# Mutating a minibinder against 7,8-dihydroneopterin aldolase

The target is 7,8-dihydroneopterin aldolase from Bacteroidales, an enzyme of folate biosynthesis.

Target sequence: MVFKIELRDMKFYAYHGVLPQETRVGNYFTVSLLLEAPLGNAVQTDDLEDTINYAAVYELVKKEMLIPSKLLEHAAGRILHSLKEHFPQITAIEVSLSKLNPPLGGEVYSASVILREVFS

The binder is a 90-residue miniprotein.

Starting design: GKKYRVEVKAVKDGDEVYLRIQIFRPGSPIAVTFYYTIPNMEPGEKIVTISKDKAKKAMGSLSKTNELPDNLKIKATLSKNGTLRIKVLQ

The site spans two stretches of the target. One runs from L19 to Y28, includes a short helix and is joined by Y13 from a strand; the other is a loop from N101 to Y109. The binder faces them mainly with its first three strands and the loop leading into the third. All structures and binding outcomes here are computational estimates, and none has been measured.

## Trial 1: Y18F and R20L

Together, Y18F and R20L on the binder's second strand are predicted to impair binding. F18 keeps the tyrosine's contact with target Q21 and trades R24 for P20. Binder R20 hydrogen bonds to target Y13 and the backbone of G26, whereas leucine can only rest against V25. Binder K9 also loses Y13. The missing hydrogen bonds are a plausible cause, though this pair alone cannot settle it.

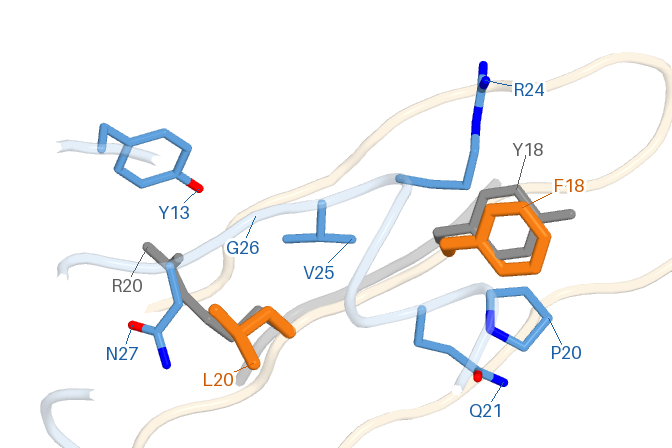
Y18F and R20L near target Y13, P20, Q21 and R24 to N27, with old side chains in gray, new ones in orange and target residues in blue. Each close-up shows one of several predicted models, with close polar atoms joined by dashes; some don't hold up in repeat predictions, and the text doesn't count them.

## Trial 2: Y18L, A31Q, T37V and A58G

With Y18L, A31Q, T37V and A58G, the predicted effect is strongly negative. No reliable complex emerges, so only the old contacts offer clues. Leucine removes the ring lying against target Q21 and R24, and valine lacks the hydroxyl that bonds T37 to Q21. Glutamine adds bulk beside target N101, while glycine may loosen the binder's helix.

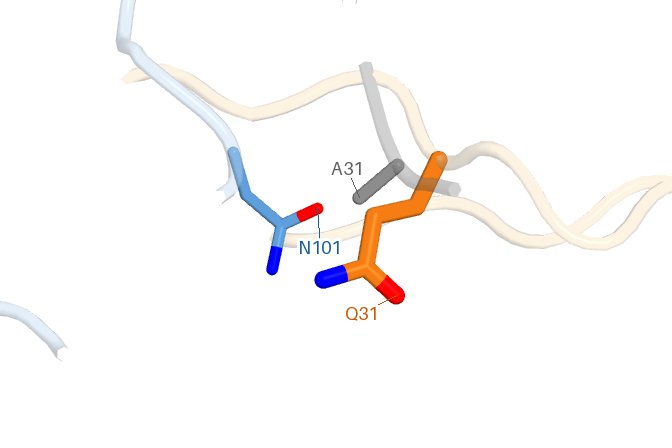
A31Q beside target N101.

## Trial 3: Y18F

On its own, Y18F is predicted to improve binding. The ring keeps target Q21 and R24 and adds P20, whose nonpolar ring may suit a neighbor without a hydroxyl. This also points to R20L as the harmful mutation in trial 1. The Y18F variant becomes the best design so far.

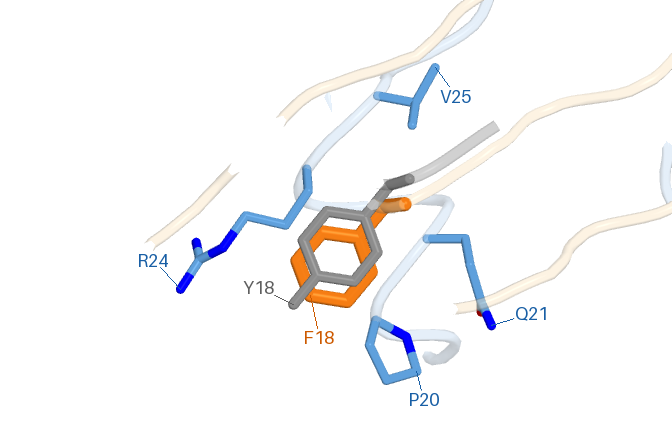
Y18F with target P20, Q21, R24 and V25.

## Trial 4: K9L, P29R, Y35K and A58S

The variant carrying K9L, P29R, Y35K and A58S is predicted to bind far more weakly. Binder Y35 spreads across target L19, Q21, E22 and P103, but the slimmer lysine retains only L19 and Q21. L9 loses target Y13, and positions 29 and 58 stay peripheral. Binder R20 shifts its hydrogen bond from Y13 to N27, and binder Y36 gains a backbone bond to Q21. Losing the ring at 35 may matter most, but that mutation is not isolated.

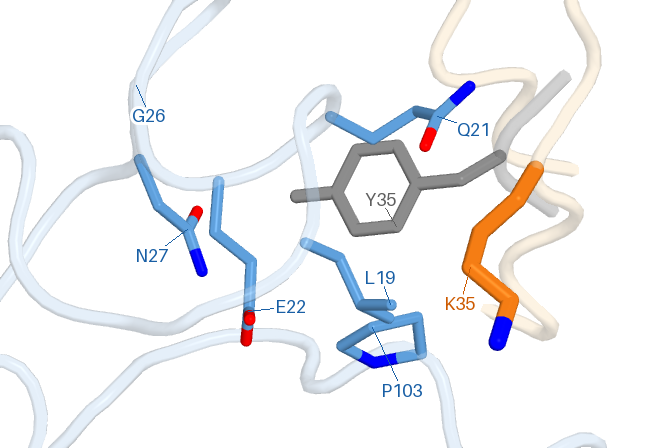
Y35K among target L19, Q21, E22, G26, N27 and P103.

## Trial 5: M59I

M59I, in the binder's helix, is predicted to be neutral. Methionine only grazes target E107, and isoleucine is just as marginal beside G105. Binder F18 loses P20 and binder Y35 loses L19, with little apparent cost. M59 stays.

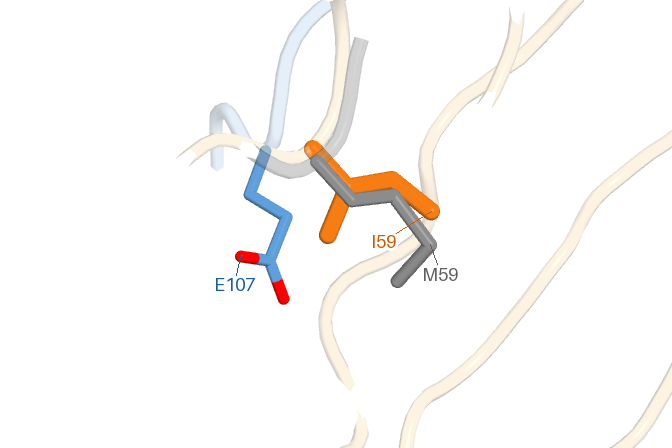
M59I near target E107.

## Trial 6: K9R, R25Q, A31E and Y35K

Combining K9R, R25Q, A31E and Y35K is predicted to be highly deleterious. The model cannot place this binder with confidence. Glutamine lacks the charge for the salt bridge between binder R25 and target E107, and E31 brings a negative charge to the same binder loop. The ring at 35 is also gone again. Any of these could contribute.

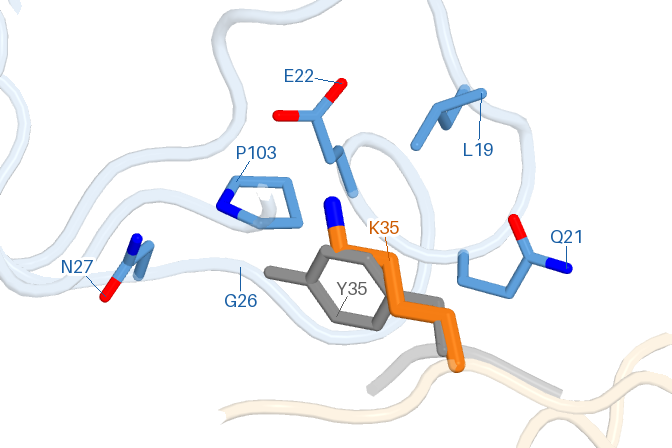
Y35K, with the variant overlaid on the earlier design's pose, among target L19, Q21, E22, G26, N27 and P103.

## Trial 7: V11A, Y36W, T65V and S79D

With V11A, Y36W, T65V and S79D, the modelled interaction gets stronger. Although smaller than valine, A11 touches target R24 as well as V25, perhaps because it lets the first strand sit closer. Y36 only brushes target Q21, while W36 forms a backbone hydrogen bond to it. Positions 65 and 79 make no consistent target contact. No single mutation can take the credit, and all four enter the best design so far.

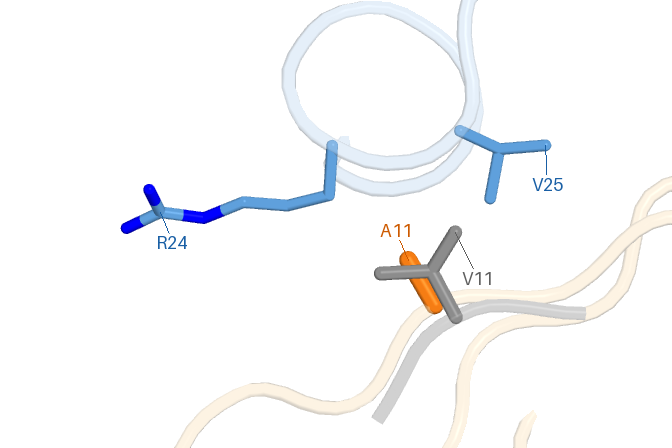
V11A beside target R24 and V25.

## Trial 8: F18Y, W36Y, K57E and Q90E

F18Y, W36Y, K57E and Q90E together leave predicted binding about the same. Y18 keeps target P20 and Q21 and adds R24. Hydrogen bonds to Q21 from binder positions 36 and 37 disappear, as does the contact between binder Y35 and target L19. Both new glutamates lie off the interface. The contacts do not explain the lack of change, and none of these mutations is kept.

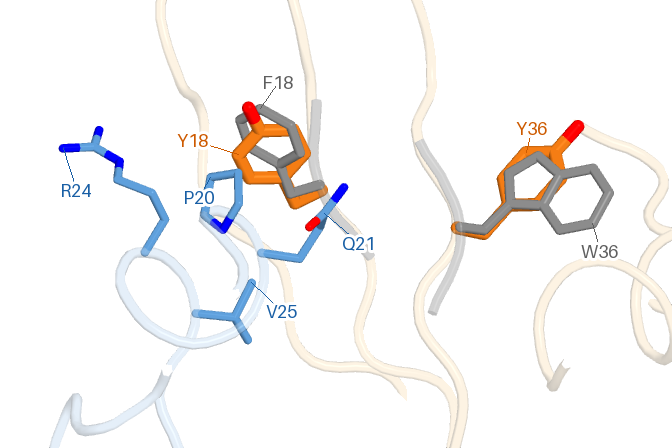
F18Y and W36Y with target P20, Q21, R24 and V25.

## Trial 9: A11N

A11N is predicted to impair binding. Asparagine gains a hydrogen bond to the backbone of target R24 and still touches V25, but the packing against R24 goes, along with binder W36's backbone bond to Q21. A larger, polar group may fit this spot poorly, so a new hydrogen bond need not be a net gain.

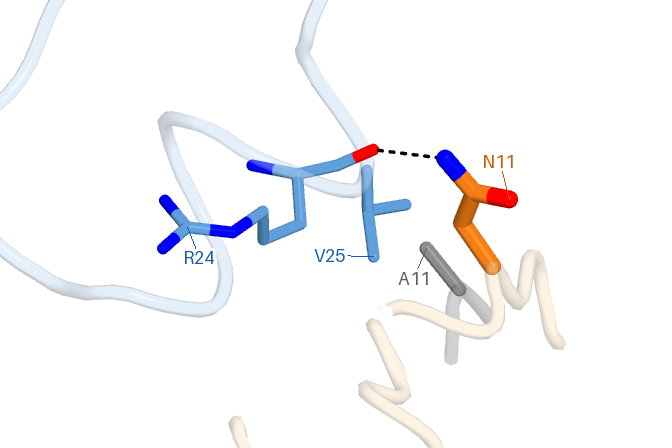
A11N beside target R24 and V25.

## Trial 10: K12L

The predicted effect of K12L is neutral. On the binder's first strand, lysine has no lasting target contact and leucine merely skims target R24, so there is little to gain or lose. The best design so far is unchanged.

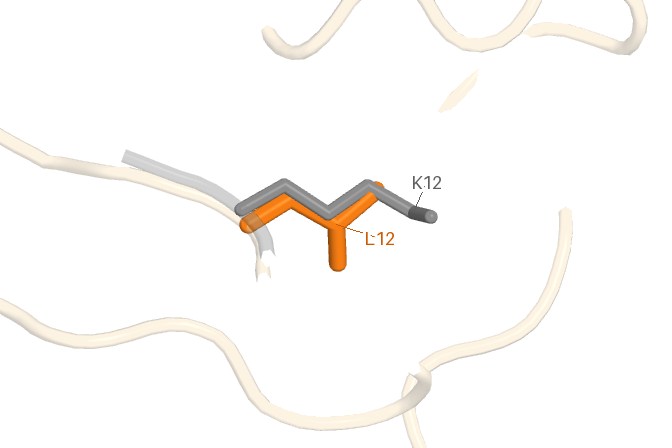
K12L, with no target residue close enough to be drawn.

## Trial 11: F18Y, R25Y, A31M and T37F

The modelled interaction gets much weaker with F18Y, R25Y, A31M and T37F. Y18 preserves the contacts with target P20 and Q21, but Y25 gives up the salt bridge to E107 and F37 the hydrogen bond to Q21. Neither of those two rings finds a new partner. M31 touches target N101 without the former backbone bond. Binder K9 also loses Y13 and V25, and binder V32 loses E107, suggesting disruption along both stretches of the site.

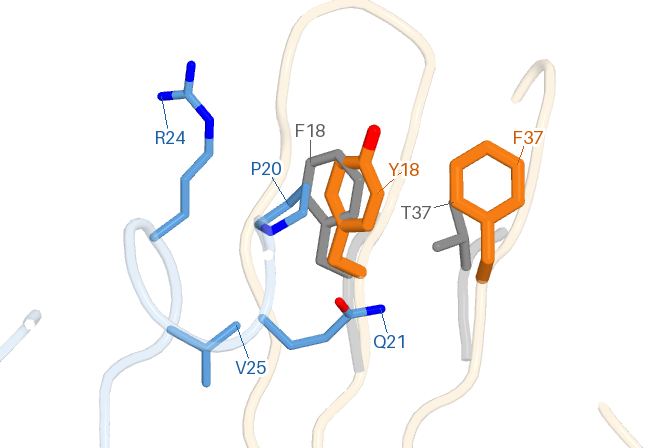
F18Y and T37F with target P20, Q21, R24 and V25.

## Trial 12: A10V, F18E, R25L and L62V

A10V, F18E, R25L and L62V are predicted to impair binding severely. No dependable binding arrangement is found. Glutamate replaces the ring against target P20 and Q21 with a charge, and leucine cannot form a salt bridge with E107. These are likelier causes than positions 10 and 62, which have little or no target contact beforehand.

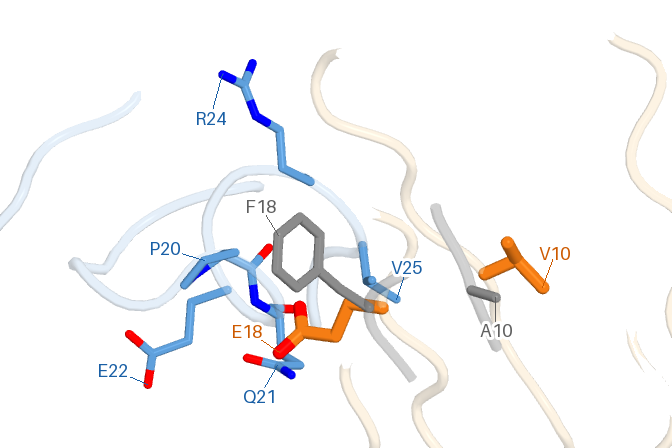
F18E and A10V, with the variant overlaid on the earlier design's pose, near target P20, Q21, E22, R24 and V25.

## Trial 13: A31V and L62F

With A31V and L62F, the binder is predicted to bind more weakly. V31 still touches target N101 but lacks alanine's backbone hydrogen bond, and neighboring binder V32 loses G106 and E107. The branched side chain may displace this segment. Position 62 has no regular target contact in either form, though an indirect effect is possible.

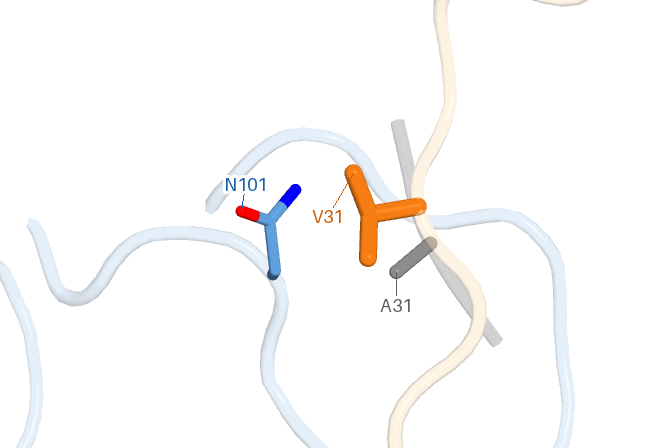
A31V beside target N101.

## Trial 14: K12L and Q22N

Pairing K12L with Q22N is predicted to be beneficial. L12 stays off the interface. On the second strand, the shorter N22 nestles against target N101, which glutamine hardly reaches. Binder T33 gains packing against N101 and binder R20 against N27. Meanwhile, the R20–Y13 and A31–N101 hydrogen bonds and the K9–V25 contact are lost.

Since K12L alone is predicted to be neutral, Q22N probably drives the gain, perhaps through a closer fit around N101. Both mutations join the best design so far.

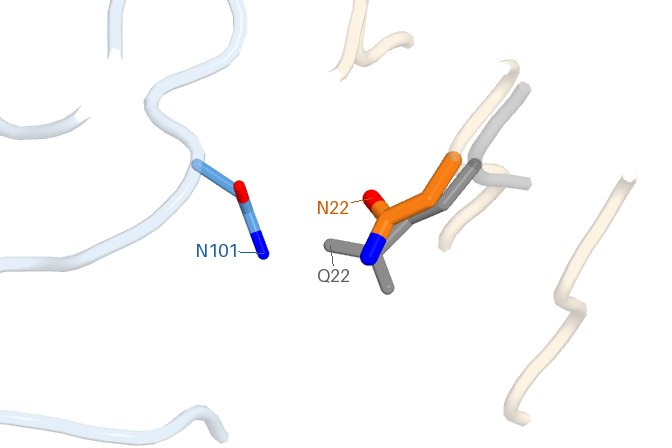
Q22N beside target N101.

## Trial 15: I30V

I30V makes no appreciable difference to predicted binding. In the binder's loop, valine keeps isoleucine's contacts with target E107 and V108 and adds Y109. Either branched, nonpolar side chain seems adequate, and I30 is retained.

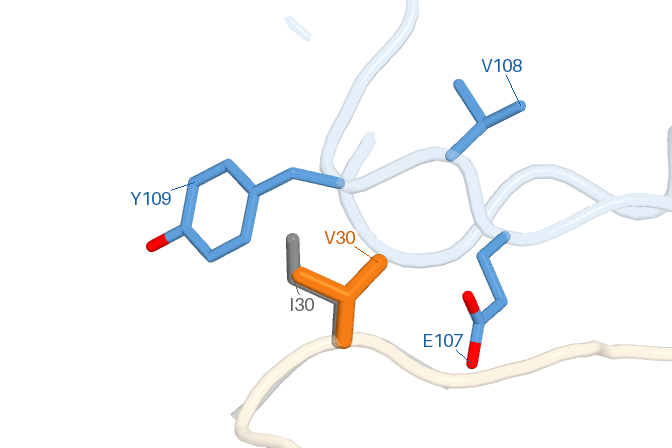
I30V against target E107, V108 and Y109.

## Trial 16: K9R

K9R is predicted to be neutral. Arginine lies against target Y13 as lysine does and adds a hydrogen bond, which may be worth little where water competes for it. The binder keeps K9.

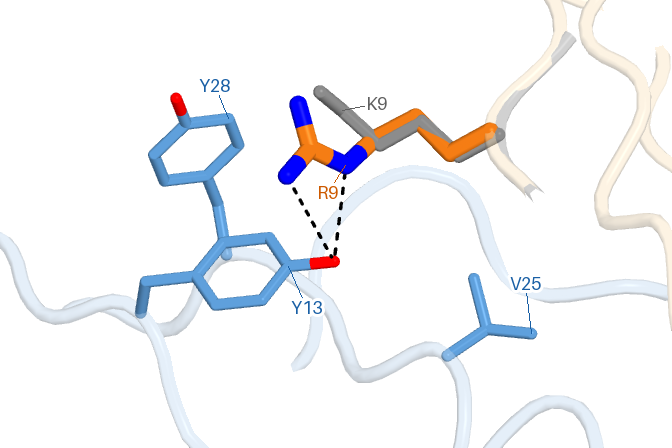
K9R near target Y13, V25 and Y28.

## What this target wants from a binder

The best design overall comes from trial 14 and carries V11A, K12L, Y18F, Q22N, Y36W, T65V and S79D. It is predicted to bind far more tightly than the starting design, with a confidently modelled interface.

Final design: GKKYRVEVKAALDGDEVFLRINIFRPGSPIAVTFYWTIPNMEPGEKIVTISKDKAKKAMGSLSKVNELPDNLKIKATLDKNGTLRIKVLQ

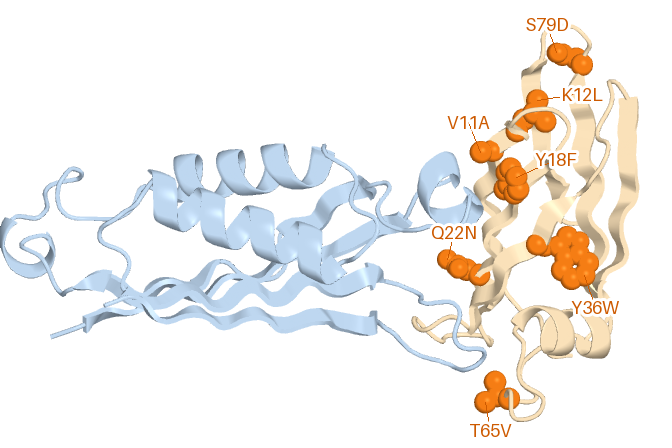
The whole final complex, with the target in pale blue, the binder in pale orange and side chains that differ from the start as orange spheres.

Along the target's first stretch, the predictions favor a ring at binder position 18 against P20 and Q21, with phenylalanine ahead in the only isolated comparison. They favor a small residue at 11 against R24 and V25, and arginine at 20, which bonds to the G26 backbone and N27. Binder T37 and the backbone of W36 hydrogen bond to Q21, while D13, never mutated, forms a salt bridge with R24. Lysine or arginine at 9 suits target Y13.

Binder Y35 links the two stretches, touching L19, Q21, E22 and P103 and hydrogen bonding to E22. Along the target's loop, the predictions favor binder N22 and T33 beside N101, a small residue at 31, and R25 paired with E107. Nonpolar side chains at 30 and 32 cover G105 to V108, with M59 and V65 touching the glycines.

The predictions argue against leucine at 20 and asparagine at 11. They also disfavor removing the rings at 18 or 35, the positive charge at 25 or the hydroxyl at 37, and enlarging residue 31, although those changes appear only alongside other mutations.